The target is xyloside xylosyltransferase 1.

Target sequence: MQKYFSKLYDYFSHVLFYFSIGLYRVLPGNFHRVILLDVDLKFTDDISKLYDRFKLFTDDNIIGIGREMQPVYRTLFTQYRNDHNGTRVGDPPPHGLPGFNSGVLLLDLDRMRDSKLYNSQLAEESLARLTGEFTFDGYLGDQDFYTLLGMKYPQLFHRLPCGWNRQLCRSKRRTGEEHIFDQYHRCDEEVKIYHGNCHAKFP

Starting nanobody, numbered sequentially along the chain: QLQLVESGGGLVQAGGSLRLSCTASGSVLMMGWFRQGPGKEREFVASILVQIGRIYYVDSVKGRFTISRDNAKNTLYLQMNSLKSEDTAVYYCAALTSDGEILLLHWGKGTRVTVSS

All structures and effects on binding described here are computed predictions, not measurements.

## Variant 1: positions 30, 47 and 105

What happens when the binder changes methionine 30 to isoleucine, serine 47 to threonine and leucine 105 to phenylalanine?

The combination is expected to help and becomes the reference for the next comparison. Thr47 meets target Tyr18, whereas serine had no lasting partner. Phe105 lies against target Tyr18 and Leu36, where leucine met Phe19, and position 30 remains at the fringe. The binder shifts, and its Glu101 loses a hydrogen bond to target Tyr51. Better packing around Tyr18 may explain the gain, though no replacement is tested alone.

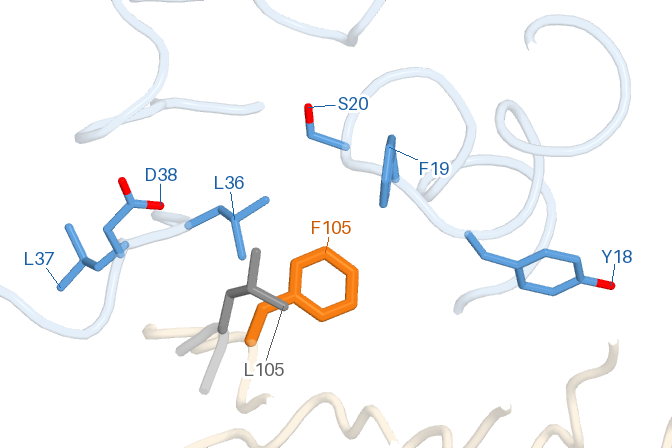
Leucine 105 to phenylalanine, with the old side chain gray, the new one orange and target residues, including Tyr18, Phe19 and Leu36, blue. Dashes in these pictures mark polar contacts in a single prediction; only those that persist from model to model count as bonds in the text.

## Variant 2: positions 101, 104 and 106

How does the binder fare with glutamate 101 to valine, leucine 104 to arginine and histidine 106 to tyrosine?

These replacements are expected to help, and all are carried forward. Val101 keeps the backbone hydrogen bond to target Ile35 and the contact with Tyr51, without placing a charge there. Arg104 retains target Leu37 but gives up Asp38 and Val39, while Tyr106 settles against Val39, which histidine only grazed. A less polar residue at 101 and a larger ring at 106 plausibly suit this hydrophobic surface.

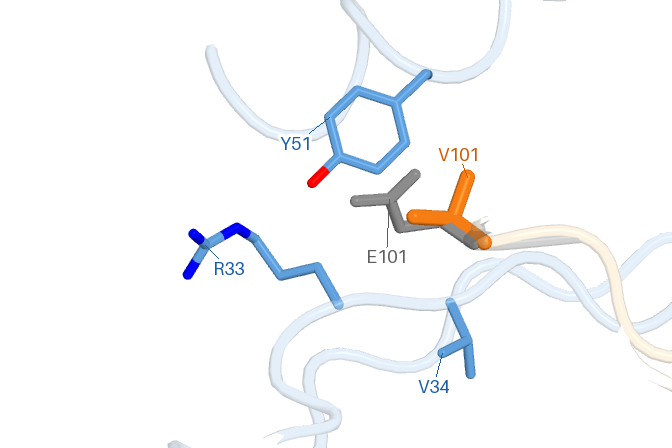
Glutamate 101 to valine, beside target Arg33, Val34 and Tyr51.

## Variant 3: positions 52 and 102

What follows from isoleucine 52 to threonine and isoleucine 102 to alanine?

The pair is expected to hurt, so the reference stands. Binder position 52 has no persistent target contact either way. Ile102 nestles against target Ile35, Leu37 and Ile47, which alanine's methyl group scarcely reaches. Lost hydrophobic packing is the likely cause, even though binder Phe105 picks up target Phe19.

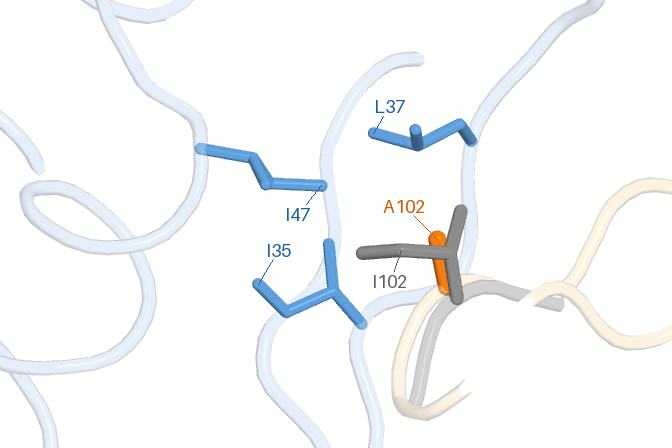
Isoleucine 102 to alanine, with target Ile35, Leu37 and Ile47.

## Variant 4: positions 47, 101 and 106

What is the effect of threonine 47 to serine, valine 101 to proline and tyrosine 106 to histidine?

This variant is expected to hurt and is set aside. Ser47 lets go of target Phe17 and Tyr18, and His106 only brushes target Val39. Pro101 preserves valine's backbone bond to target Ile35 and its contact with Tyr51. The two returns to starting residues therefore look more costly than the proline, and a new contact between binder Ser98 and target Phe31 does not compensate.

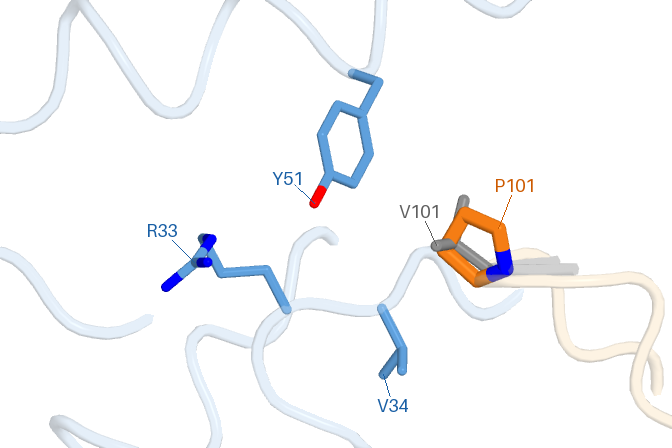
Valine 101 to proline, near target Arg33, Val34 and Tyr51.

## Variant 5: positions 52 and 97

What comes of pairing isoleucine 52 to threonine with threonine 97 to serine?

Together they are expected to help, giving a new reference. Neither position steadily touches the target, before or after. Elsewhere, binder Arg104 gains target Val39, while binder Glu41 and Leu103 lose target Tyr139 and Leu36, respectively. These contacts do not explain the improvement.

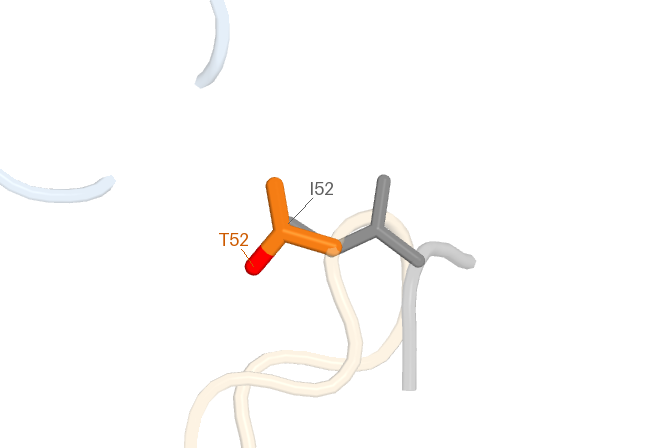
Isoleucine 52 to threonine, with no target residue near enough to draw.

## Variant 6: positions 102, 104 and 105

How do isoleucine 102 to valine, arginine 104 to phenylalanine and phenylalanine 105 to alanine affect the design?

They are expected to hurt badly and are not kept. The binder cannot be placed reliably, so its new contacts are unknown. In the reference, Ile102 meets target Ile35, Leu37 and Ile47, Arg104 meets Leu37 and Val39, and Phe105 meets Tyr18, Leu23 and Leu36. Shrinking both 102 and 105 may remove more packing than a ring at 104 can replace.

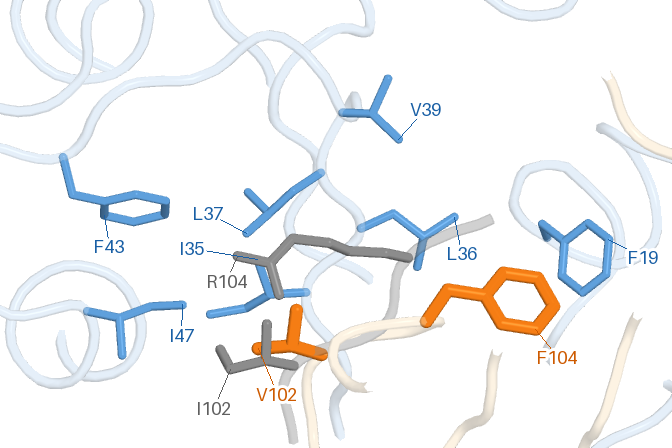
Isoleucine 102 to valine and arginine 104 to phenylalanine, with target residues including Ile35, Leu37, Val39 and Ile47.

## Variant 7: positions 47, 49 and 104

What about threonine 47 to serine, leucine 49 to valine and arginine 104 to phenylalanine?

The set is expected to hurt, leaving the reference unchanged. Ser47 loses threonine's packing against target Phe17 and Tyr18 and its hydrogen bond to Tyr18. Serine also has a hydroxyl, so threonine's methyl group may be what holds this arrangement. The shorter Val49 hardly reaches target Val26, and Phe104 keeps target Leu37 but loses Val39. Some contacts form elsewhere, but binder Gly32 loses its backbone bond to Tyr18.

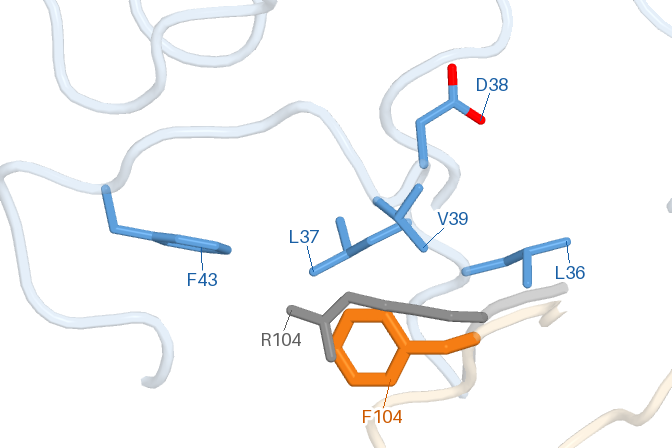
Arginine 104 to phenylalanine, near target Leu37, Asp38 and Val39.

## Variant 8: positions 101, 103 and 105

Where do valine 101 to leucine, leucine 103 to glutamine and phenylalanine 105 to isoleucine lead?

This variant is expected to hurt greatly and is dropped. No dependable arrangement of the complex emerges. In the reference, Val101 and Leu103 bond to the backbone of a target strand, with their side chains on target Tyr51 and Val34. Polar glutamine may suit Val34 poorly, and isoleucine may not fill the space of the Phe105 ring, but the effects cannot be separated.

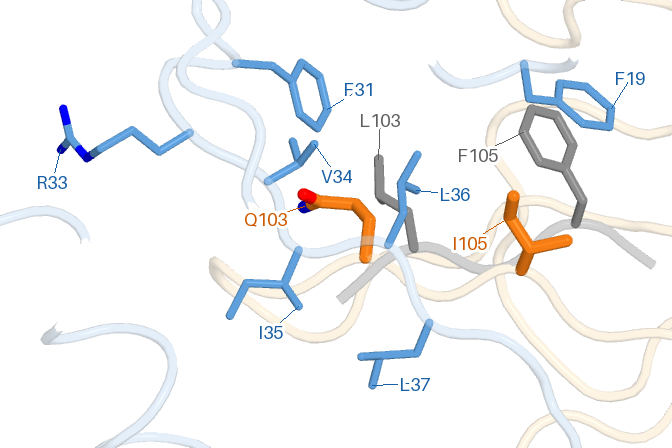
Leucine 103 to glutamine and phenylalanine 105 to isoleucine, with target residues including Phe19, Val34 and Leu36.

## Variant 9: positions 101, 103 and 106

What results from valine 101 to isoleucine, leucine 103 to methionine and tyrosine 106 to valine?

The combination is expected to make little difference, and the reference stays. Backbone bonds to the target strand persist. Ile101 adds target Val34, and the long, flexible Met103 reaches target Leu27 and Phe31 as well as Val34. Val106, however, loses tyrosine's contact with target Val39. The gains and the loss may roughly cancel.

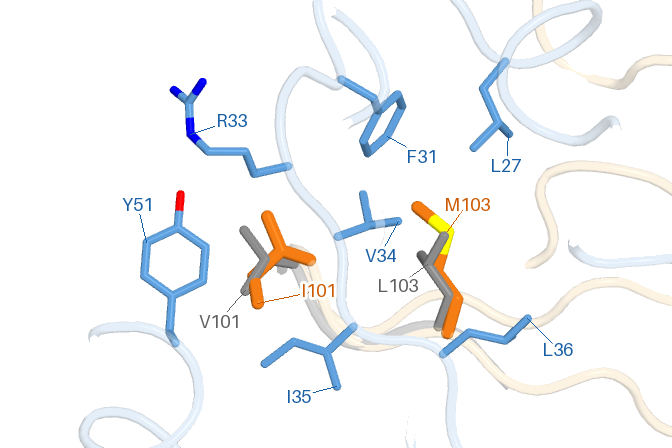
Leucine 103 to methionine and valine 101 to isoleucine, beside target Leu27, Phe31, Val34 and Tyr51.

## Variant 10: positions 56, 94 and 105

How does the design respond to tyrosine 56 to asparagine, alanine 94 to valine and phenylalanine 105 to glycine?

These replacements are expected to hurt severely, and none is retained. Glycine has no side chain to replace the ring against target Tyr18, Leu23 and Leu36. Val94 loses alanine's contact with Tyr18 and only skims target Phe19. Asn56 trades target Phe17 for packing and a hydrogen bond with Tyr18, but binder Gly32 and Thr47 lose their bonds to that residue. The fit around Tyr18 appears broadly disturbed.

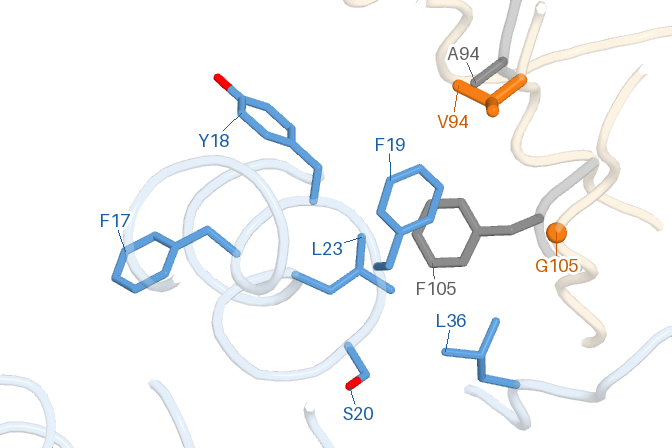
Phenylalanine 105 to glycine and alanine 94 to valine, with target Tyr18, Phe19, Leu23 and Leu36.

## Variant 11: positions 96 and 104

What do leucine 96 to lysine and arginine 104 to lysine do?

The pair is expected to hurt a great deal, so the reference holds. Lys96 still meets target Leu23, and also touches Tyr18 and bonds to its backbone. Lys104 keeps target Leu37 but loses Val39. Meanwhile, binder Phe105 parts from target Leu23 and Leu36, and binder Leu29 from target Leu27. A charge at 96 probably disrupts this hydrophobic cluster more than a hydrogen bond can repay.

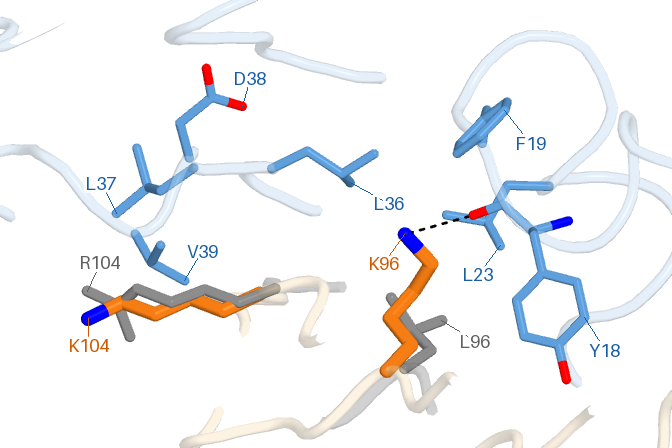
Leucine 96 to lysine and arginine 104 to lysine, near target Tyr18, Leu23, Leu37 and Val39.

## Variant 12: positions 47, 51 and 102

What happens with threonine 47 to valine, glutamine 51 to arginine and isoleucine 102 to leucine?

The variant is expected to hurt and is not adopted. Valine resembles threonine in shape but lacks its hydroxyl, and Val47 loses both the hydrogen bond to target Tyr18 and the packing with Phe17 and Tyr18. Arg51 leaves target Pro28 and merely grazes Phe31, while Leu102 keeps isoleucine's partners. This points toward 47 and 51, although the whole binder also shifts, clouding the cause.

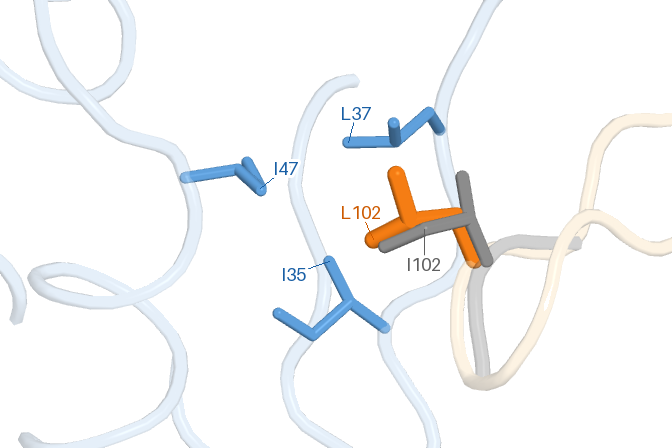
Isoleucine 102 to leucine, beside target Ile35, Leu37 and Ile47.

## Variant 13: positions 104 and 105

How does a binder with arginine 104 to glutamate and phenylalanine 105 to tyrosine compare?

The change is expected to hurt, and the reference remains. Glu104 holds target Leu37 but loses Val39, and its negative charge may be unwelcome near target Asp38. Tyr105 keeps target Tyr18 and Leu36 and bonds to the backbone of Phe17 and Tyr18, but loses Leu23. Those bonds may not offset the lost packing and the cost of taking a hydroxyl out of water.

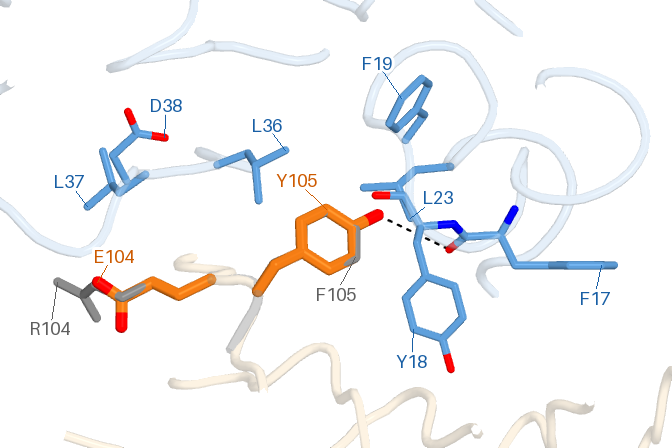
Phenylalanine 105 to tyrosine and arginine 104 to glutamate, with target residues including Phe17, Tyr18, Leu23 and Asp38.

## Variant 14: positions 29, 96 and 102

What is the result of leucine 29 to alanine, leucine 96 to valine and isoleucine 102 to leucine?

They are expected to hurt substantially and are discarded. Ala29 loses target Phe31 and scarcely reaches Leu27, Val96 draws back from target Leu23, and Leu102 keeps target Ile35 and Ile47 but not Leu37. Binder Arg104 and Phe105 also lose target Val39 and Leu23, respectively. All three replacements are nonpolar, suggesting that length and shape matter as well as hydrophobicity.

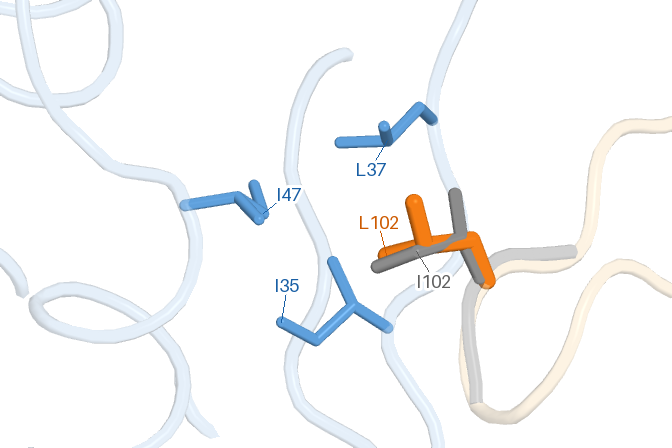
Isoleucine 102 to leucine, shown with target Ile35, Leu37 and Ile47.

## Variant 15: positions 94, 103 and 105

What comes of alanine 94 to leucine, leucine 103 to lysine and phenylalanine 105 to leucine?

This set is expected to hurt heavily and is left behind. The modelled complex is too uncertain to show contacts. Leu94 may crowd target Tyr18, where alanine already fits, and Lys103 brings a charge to the position that met target Val34. Leu105 gives up the aromatic ring, but the starting design had leucine there, so it is unlikely to be the whole explanation.

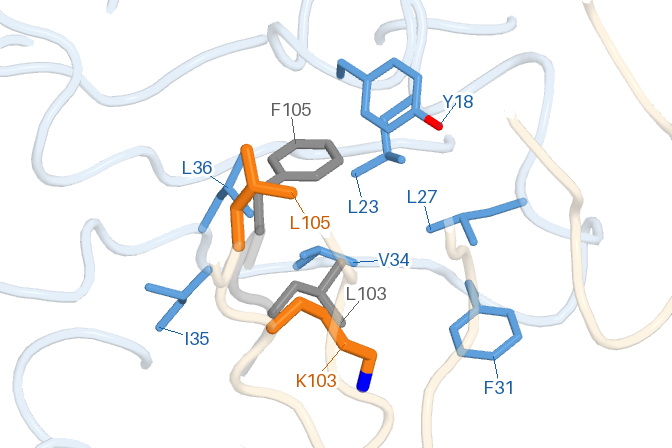
Leucine 103 to lysine and phenylalanine 105 to leucine, near target Tyr18, Leu23, Val34 and Leu36.

## Variant 16: positions 51, 104 and 105

How do glutamine 51 to leucine, arginine 104 to leucine and phenylalanine 105 to aspartate fare?

Together they are expected to hurt sharply, so the reference is kept. Leu51 still rests on target Pro28, and Leu104 retains target Leu37 without Val39. Asp105 loses target Leu23 and makes only glancing contact with Tyr18 and Leu36. A short, charged side chain in this hydrophobic site is the likeliest problem.

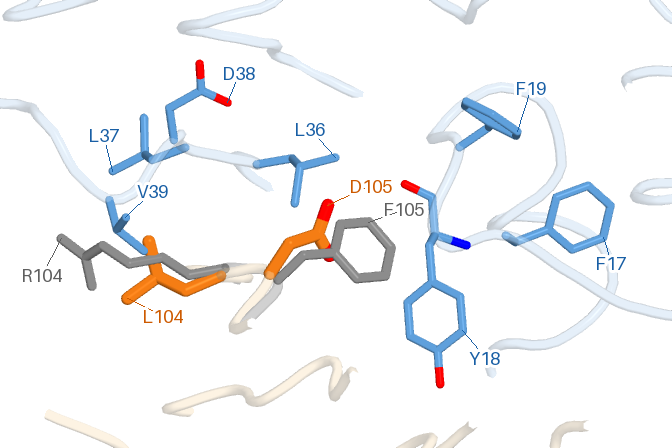
Phenylalanine 105 to aspartate and arginine 104 to leucine, with target residues including Tyr18, Leu36, Leu37 and Val39.

## The final design and what the target favors

Variant 5 is the best overall, predicted to be far better than the start, with a confidently modelled interface. It combines the replacements of variants 1, 2 and 5: Ile30, Thr47, Thr52, Ser97, Val101, Arg104, Phe105 and Tyr106.

Final sequence: QLQLVESGGGLVQAGGSLRLSCTASGSVLIMGWFRQGPGKEREFVATILVQTGRIYYVDSVKGRFTISRDNAKNTLYLQMNSLKSEDTAVYYCAALSSDGVILRFYWGKGTRVTVSS

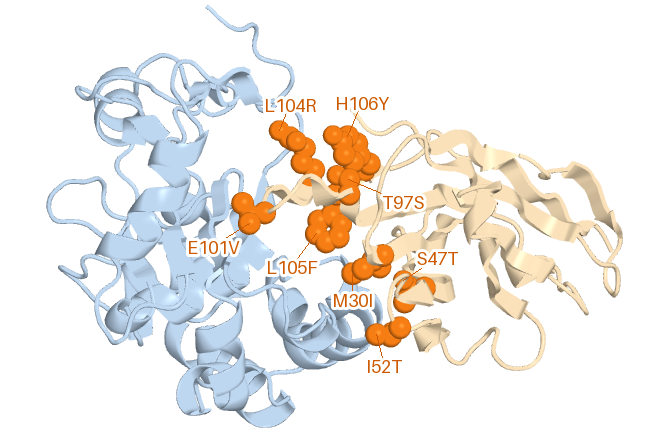
The whole final complex, with the target pale blue, the binder pale orange and side chains that differ from the start as orange spheres.

The predictions favor a binder whose backbone at 101 and 103 pairs with target Ile35 and Leu37, surrounded by nonpolar packing. That means valine at 101 against target Tyr51, isoleucine at 102 against Ile35, Leu37 and Ile47, and leucine at 103 against Val34. Isoleucine at 101 and methionine at 103 appear tolerated. Binder Arg104 and Tyr106 extend the contact to target Val39.

They also favor a close fit around target Tyr18, with phenylalanine at binder position 105, a small alanine at 94, backbone hydrogen bonds from 31 and 32, and threonine at 47, whose methyl and hydroxyl both seem to matter. Binder leucines at 29, 49 and 96 cover the target's hydrophobic stretch from Leu23 to Phe31.

The predictions disfavor shortening these hydrophobic side chains, replacing Phe105 or Thr47, and putting charges at 96, 103 or 105. New hydrogen bonds do not rescue the variants that lose this packing. Since every variant combines replacements, each preference for a single position remains an inference.